A tryptophan sits on a strand of the 8-oxo-dGTP diphosphatase from Actinomycetes, offering its broad ring to a binder amid prolines, leucines and histidines. That patch is the site for a helical minibinder of 66 residues.

The target sequence: MIEVREKAEGVQVIVLNPRGEVLLQLRDDDPDIPYPGRRCLPGGHLEDSEDPATAAVRELREEMSLHLPLAALHHVVTAHRSYGLEHTFWTPLDLDARRVPLTEGQAVRFHTIGEIRSMKLGYEDNLVLEDFFAARGHG

The starting binder: METLDELLEKYKDHLFAEPLKGAVKLLKKAKETGKMTEESRIIGDQFSSVFKSIDPKLEELYKKLM

Folding the sequences together gives this model.
Amino acid sequence: MIEVREKAEGVQVIVLNPRGEVLLQLRDDDPDIPYPGRRCLPGGHLEDSEDPATAAVRELREEMSLHLPLAALHHVVTAHRSYGLEHTFWTPLDLDARRVPLTEGQAVRFHTIGEIRSMKLGYEDNLVLEDFFAARGHG
Amino acid sequence: METLDELLEKYKDHLFAEPLKGAVKLLKKAKETGKMTEESRIIGDQFSSVFKSIDPKLEELYKKLM
């Protein structure tokens, strides 16, 4: 069901720690998936009739056992990307990424803005992250 | 004597202030309604170090809420 749909509609979350680093997930090296082996923001697809914020909370809980309250989740942008409509949210959290139990992908790690600028992320995530930090006065 | 809300208001321009107010609101509601669950405690613990990063006193007051 989730992998077969008429139009892709997705959610992603910028998890920002107190050091200004962003949580990114390293995707599996499977050549049959989009952006194999690249890093991307955690996220997933909406289920039927699901609002985007609820989907973001659900996806991070399912994939990473992160329990995000809706009230701490802030909308950043909803945009048409090359692959479909994407809803981006952000929240502050500080966690030990080495202890995150993953159900998808290879690993999660916090990355500095400087590291991110030298990476080619999946899902066009470089652009949304640059806009996010520019709008919030991050240098 | 300073309350959590009063101290957090001093940091209203901080990038994390609004999301943290959201976490406080959720935990206050859970406590007031007697619905503190294991999930509410997990959520509360996740934000503790974020409060500390701004001001250790914020973390101190926040932990009393839990």

Every structure and binding outcome here comes from computation, with nothing measured in an experiment.

At the start, the binder's loop residue Leu15, along with Phe16 and Pro19 in helix 2, gathers around that tryptophan, Trp90. Helix 3 runs past the target's His67, Pro69, Pro92 and Leu93. Each mutant is made from the best design so far and compared with it, and its substitutions carry forward only if predicted binding improves.

Problem: What do L15P and F16Y do where the binder's loop enters helix 2?

Solution: Predicted binding is weaker. Leu15 originally rests against target Trp90 and Arg136, while Phe16 nestles among target Leu16, Asn17, Pro18, Trp90 and Pro92. The mutant cannot be placed reliably. Proline may constrain the loop, or tyrosine's hydroxyl may suit this largely nonpolar patch poorly.

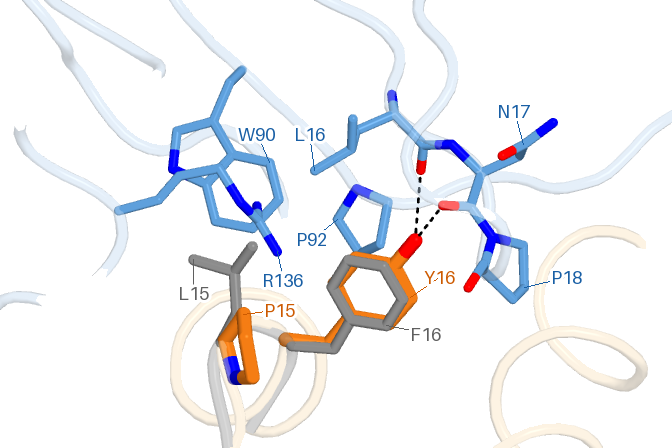
L15P and F16Y near target Pro18, Trp90 and Arg136, with old side chains gray, new ones orange and target residues blue. Throughout, dashed lines are the polar contacts of just the one model drawn; the text goes by what most predictions agree on, which may be fewer bonds.

Problem: How does helix 3 respond to I43V and V50T?

Solution: The pair weakens predicted binding. Ile43 lies against target His67 and Pro69, and Val50 against target Pro92 and Leu93. Shortening one and making the other polar plausibly erodes hydrophobic contact, though the mutant's position is too uncertain to tell.

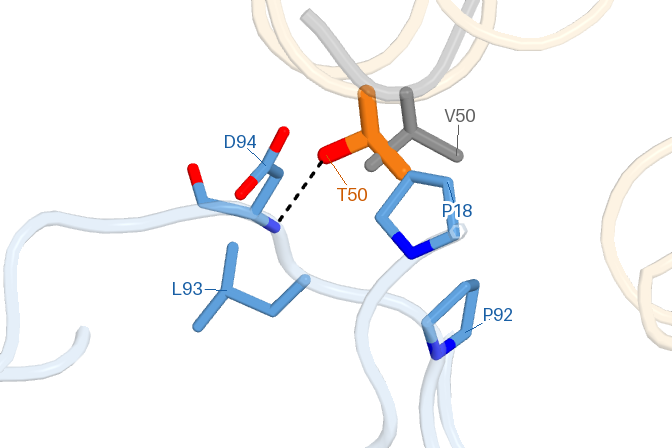
V50T beside target Pro18, Pro92, Leu93 and Asp94.

Problem: What about two leucines in helix 3, E39L and I43L?

Solution: Binding is predicted to be weaker. Both original side chains touch target His67, and no dependable arrangement emerges for their replacements. Either the lost charge at 39 or the altered branching at 43 could be responsible.

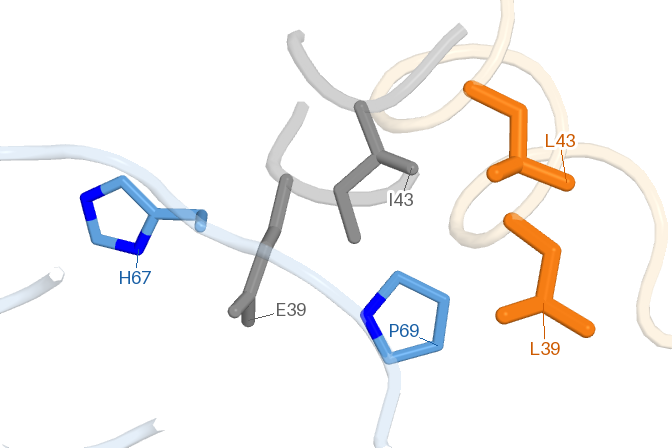
E39L and I43L with target His67 and Pro69.

Problem: What follows from L15E and D55N in loops, plus K57E in helix 4?

Solution: Predicted binding is essentially unchanged, so the starting design stays. Glu15 trades leucine's contacts with target Trp90 and Arg136 for a hydrogen bond to His138, and binder Phe16 loses touch with target Asn17. Gains and losses may cancel. Positions 55 and 57 make no lasting target contact before or after.

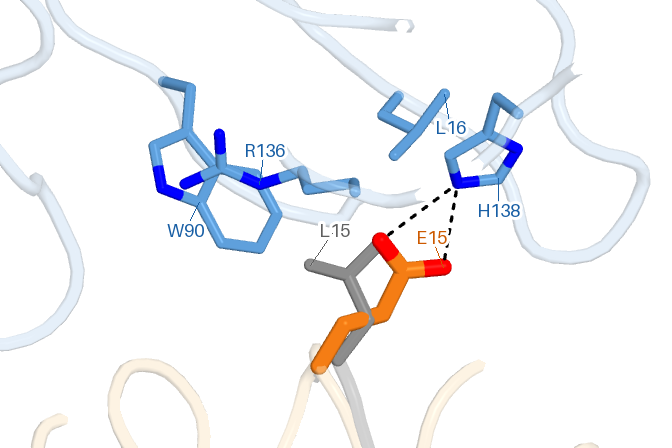
L15E among target Leu16, Trp90, Arg136 and His138.

Problem: How do F16W in helix 2 and Q46V in helix 3 fare?

Solution: Predicted binding is far weaker, and the model finds no trustworthy placement. Valine's side chain cannot reproduce the hydrogen bond from Gln46 to the backbone of target His67. Tryptophan may also be too bulky for phenylalanine's niche beside target Trp90.

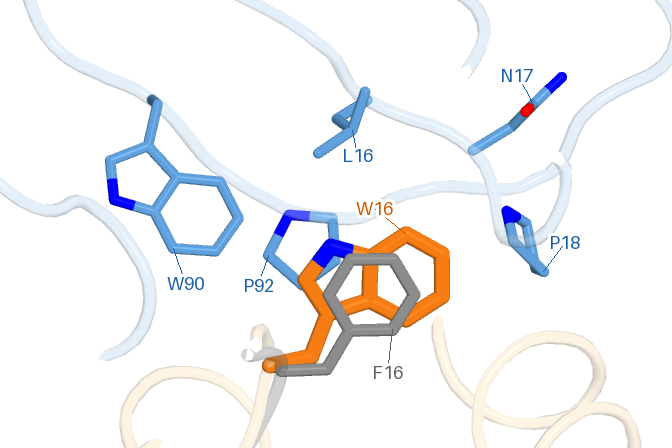
F16W overlaid on the earlier design's pose, with target Pro18, Trp90 and Pro92.

Problem: What if a leucine and a phenylalanine trade places, through L15F and F47L?

Solution: The swap gives weaker predicted binding. Phe15 keeps the loop's old contacts and adds target Leu16 and Phe132. In helix 3, however, Phe47 spans target Pro69, Ala72, Pro92 and Leu93, whereas Leu47 only grazes Pro92. Binder Ile43 also loses target His67. The losses along the helix seem to outweigh the loop's gains.

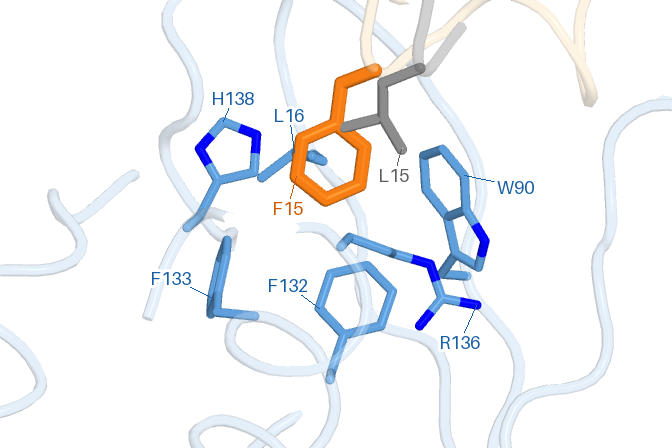
L15F with target Leu16, Trp90, Phe132 and Arg136.

Problem: What comes of Q46N and V50M, a turn apart in helix 3?

Solution: Predicted binding is stronger, making this the best design so far. The binder shifts, and Asn46 leaves target His67 to hydrogen-bond with the backbone of Pro92 and Asp94. Long, flexible Met50 keeps valine's partners and also reaches target Asn17, Pro18 and Asp94. Binder Glu18 gains a salt bridge to target Arg136, although Leu15 slips off target Trp90. Either substitution, or both, could supply the benefit.

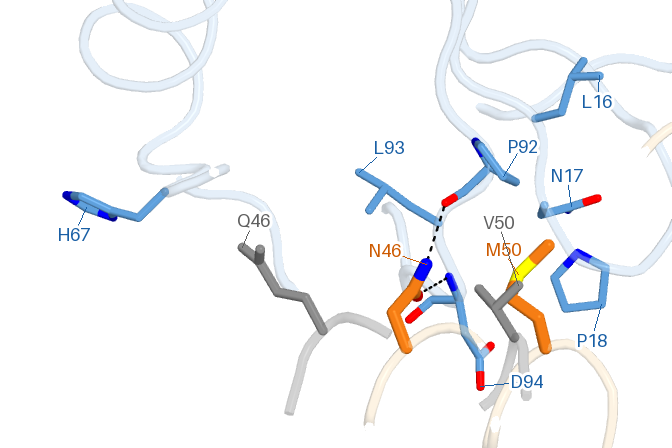
Q46N and V50M with target Pro18, His67, Pro92 and Asp94.

Problem: With Met50 in place, what does the reversal N46Q do?

Solution: It makes predicted binding much weaker. Gln46 still bonds to the backbone of target Pro92 and adds a bond to Thr91, but loses the Asp94 bond and the Leu93 contact. Binder Met50 also loses target Asn17. One extra methylene apparently fits poorly with the binder seated this way.

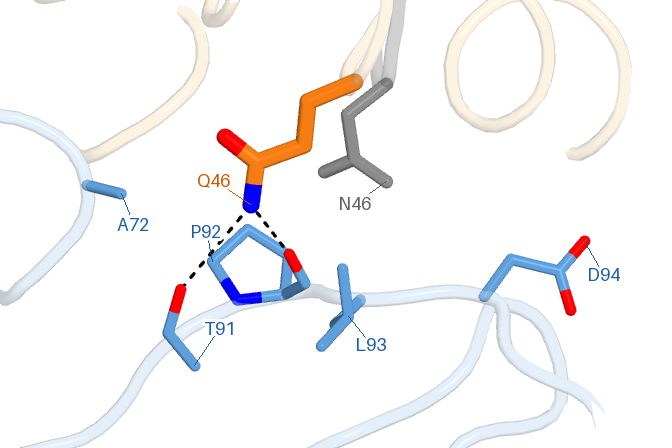
N46Q beside target Thr91, Pro92, Leu93 and Asp94.

Problem: How does L15E alone affect the best design so far?

Solution: Much weaker binding is predicted. Here Leu15 leans on target Leu16 and Arg136, and with glutamate the complex has no clear arrangement. Losing that nonpolar contact may cost more in the shifted position.

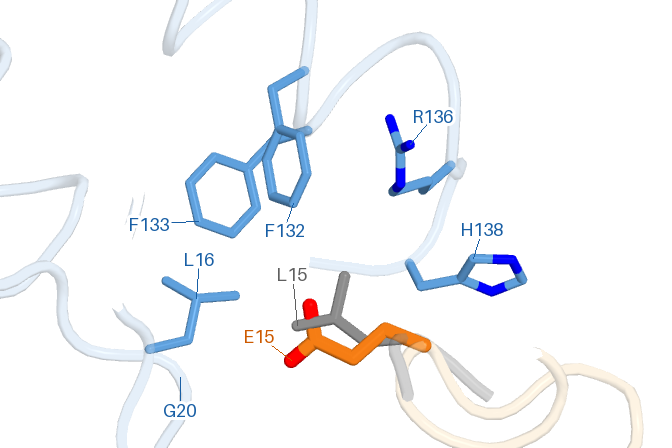
L15E superimposed on the earlier design's pose, near target Leu16, Arg136 and His138.

Problem: And what if L15E and N46Q arrive together?

Solution: Predicted binding is weaker, though the drop is smaller than with either alone. The binder moves, returning Gln46 to the backbone of target His67, while Glu15 forms a salt bridge with target Arg136 and a hydrogen bond with His138. Binder Glu18 loses its own bridge. These substitutions appear to suit a different seating, but the contacts alone do not explain the net loss.

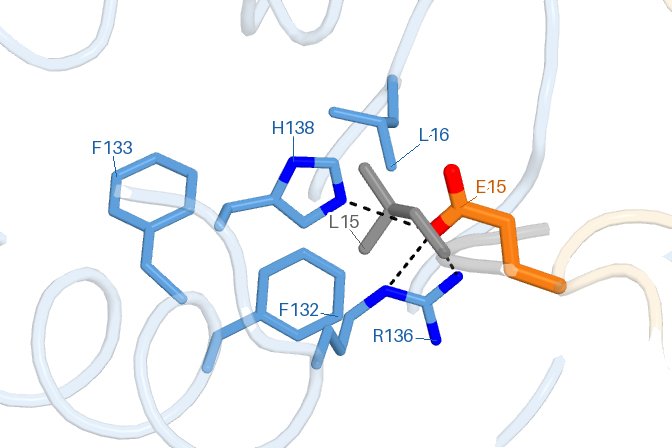
L15E with target Leu16, Phe132, Arg136 and His138.

Problem: How do I42L and M50L play out in helix 3?

Solution: This mutant's predicted binding is far weaker. Position 42 touches target Pro69 either way, but Leu50 retains only target Pro18 and Pro92, giving up Asn17, Leu93 and Asp94. The hydrogen bonds from Asn46 to the target backbone vanish too. Leucine's shorter reach at 50 is the likelier cause, though it is not tested alone.

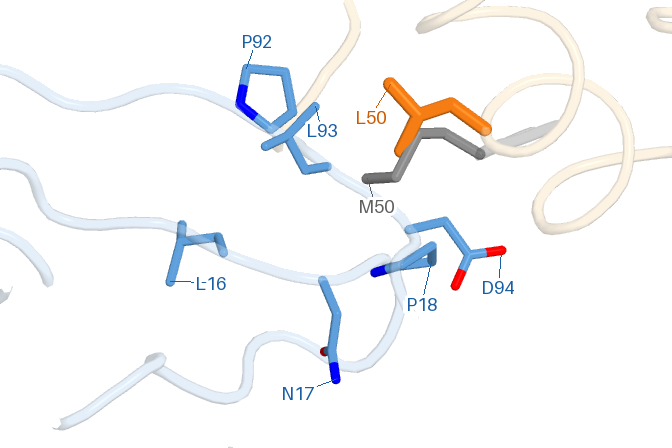
M50L among target Asn17, Pro18, Pro92, Leu93 and Asp94.

Problem: What is the effect of D13I in the loop, E18R in helix 2 and F47L in helix 3?

Solution: Predicted binding weakens sharply, with no reliable model of the complex. Arg18 puts a positive charge where glutamate paired with target Arg136, so repulsion is plausible. The mutant also removes the Phe47 ring from target Pro92 and replaces Asp13, which only brushes target His138, so the cause remains open.

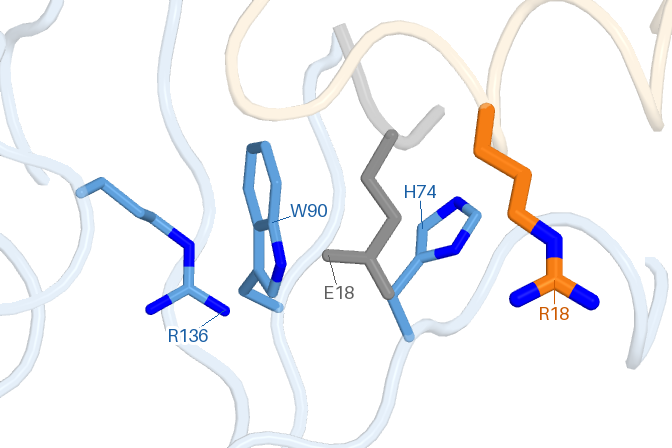
E18R laid over the earlier design's pose, with target His74, Trp90 and Arg136.

Problem: What happens when L15E comes with A23V in helix 2 and D45E in helix 3?

Solution: Stronger binding is predicted, and all three carry forward. The binder shifts, with Glu15 taking over from Glu18 as the salt-bridge partner of target Arg136 and hydrogen-bonding to His138. Val23 skims target Pro69, Ala71 and Ala72, while binder Pro19 and Leu26 regain target Ala72 and Pro69, respectively. Neither Ala23 nor either residue at 45 has a steady partner. Since L15E alone hurts the same parent, one or both companions must matter, perhaps by settling the new position.

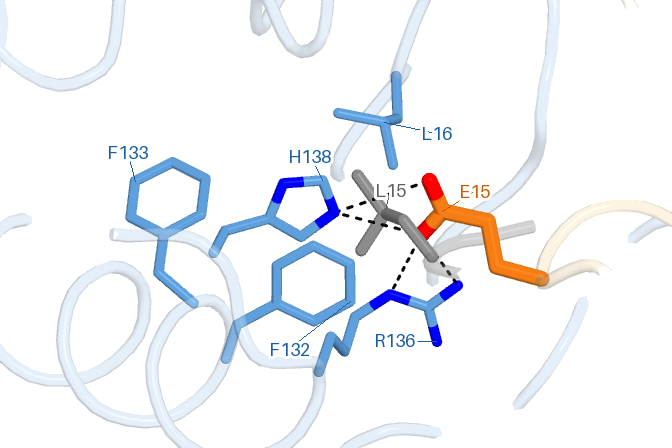
L15E near target Phe132, Phe133, Arg136 and His138.

Problem: What does N46Q do in this setting?

Solution: Predicted binding is stronger, and the mutant becomes the best design so far. After the latest shift, Asn46 makes only glancing contact with target Leu93 and Asp94. The longer Gln46 lies against target His67 and hydrogen-bonds to its backbone, although binder Glu39 loses its bond to that histidine. The same substitution was very costly earlier, which suggests that the preferred amide length depends on how the helix sits.

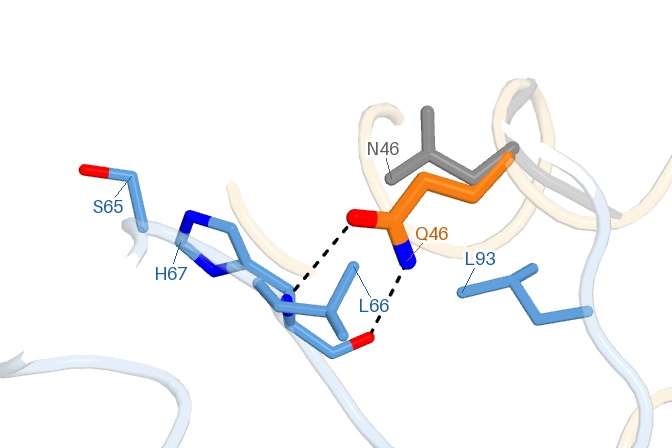
N46Q with target Ser65, Leu66, His67 and Leu93.

Problem: Where do P19M in helix 2 and I43L in helix 3 lead?

Solution: They lead to far weaker predicted binding and an unresolved placement. Compact Pro19 fits among target Ala72, His74, Trp90 and Pro92, where methionine may be too long. Leucine could also disturb the fit of position 43 against target His67 and Pro69.

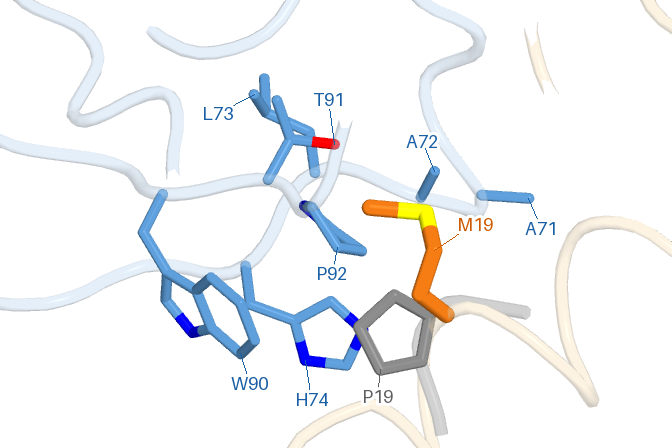
P19M mapped onto the earlier design's pose, among target Ala72, His74, Trp90 and Pro92.

Problem: How does the interface take two polar residues, F16D and M50S?

Solution: Binding is predicted to be much weaker. Asp16 forms a salt bridge with target Arg136 but keeps only Pro92 from the ring's old partners. Ser50 hydrogen-bonds to the backbone of target Pro92, replacing methionine's spread over Pro18, Pro92, Leu93 and Asp94. The new polar links apparently cannot repay the lost hydrophobic burial.

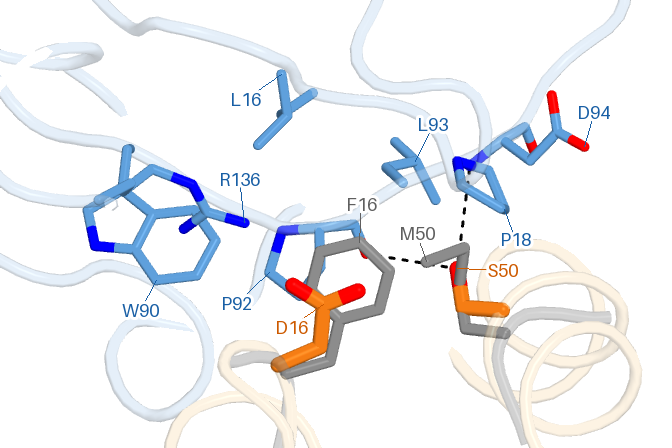
F16D and M50S with target Pro18, Trp90, Pro92 and Arg136.

Problem: What results from F16L in helix 2 with E39D and M50F in helix 3?

Solution: Predicted binding is far weaker, and the binder's position is uncertain. Leucine removes the ring beside target Trp90, aspartate shortens a side chain that now forms a salt bridge with target Arg61, and phenylalanine is bulkier and stiffer than Met50. Each keeps its broad chemical class, so shape and reach probably matter.

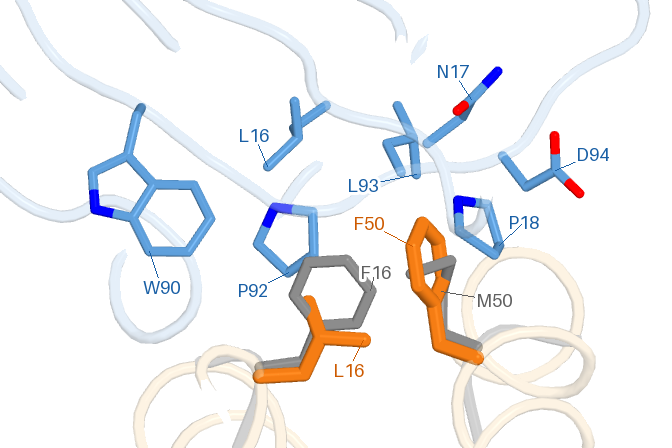
F16L and M50F near target Pro18, Trp90, Pro92 and Leu93.

The best design overall carries L15E, A23V, D45E and V50M, with position 46 back at glutamine. Its interface is modelled with confidence, and its predicted binding is far stronger than the starting binder's.

Its sequence: METLDELLEKYKDHEFAEPLKGVVKLLKKAKETGKMTEESRIIGEQFSSMFKSIDPKLEELYKKLM

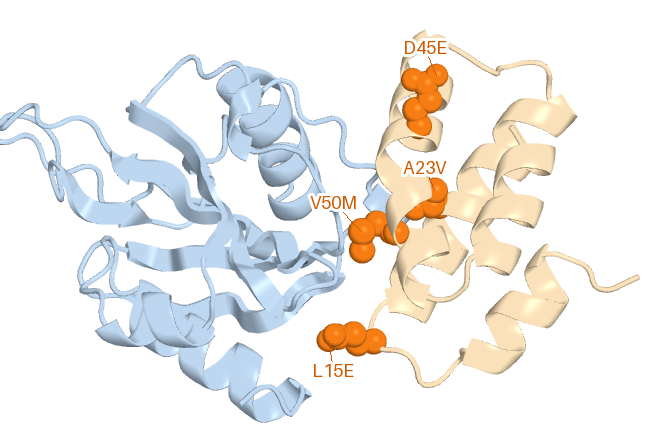
The whole final complex, with the target pale blue, the binder pale orange and side chains that differ from the start as orange spheres.

For this target, the predictions favor a closely fitted hydrophobic center. The binder's Phe16 and compact Pro19 cover target Trp90 and Pro92, branched Ile43 and aromatic Phe47 meet target Pro69, and flexible Met50 stretches from target Pro18 to Leu93 and Asp94. Mutants that shrink, enlarge or add polarity to this set have weaker predicted binding, although each carries several substitutions.

Around that center, the predictions favor polar side chains long enough to reach their partners: Glu15 for target Arg136 and His138, Glu39 for target Arg61, and Gln46 for the backbone of target His67. These preferences depend on context. Glu15 is part of a gain only alongside Val23 and Glu45, and asparagine is preferred at 46 when the helix presents it to the backbone of target Pro92 and Asp94. The models argue against trading central nonpolar contact for new polar bonds, and against assuming that a substitution keeps its value once the binder has shifted.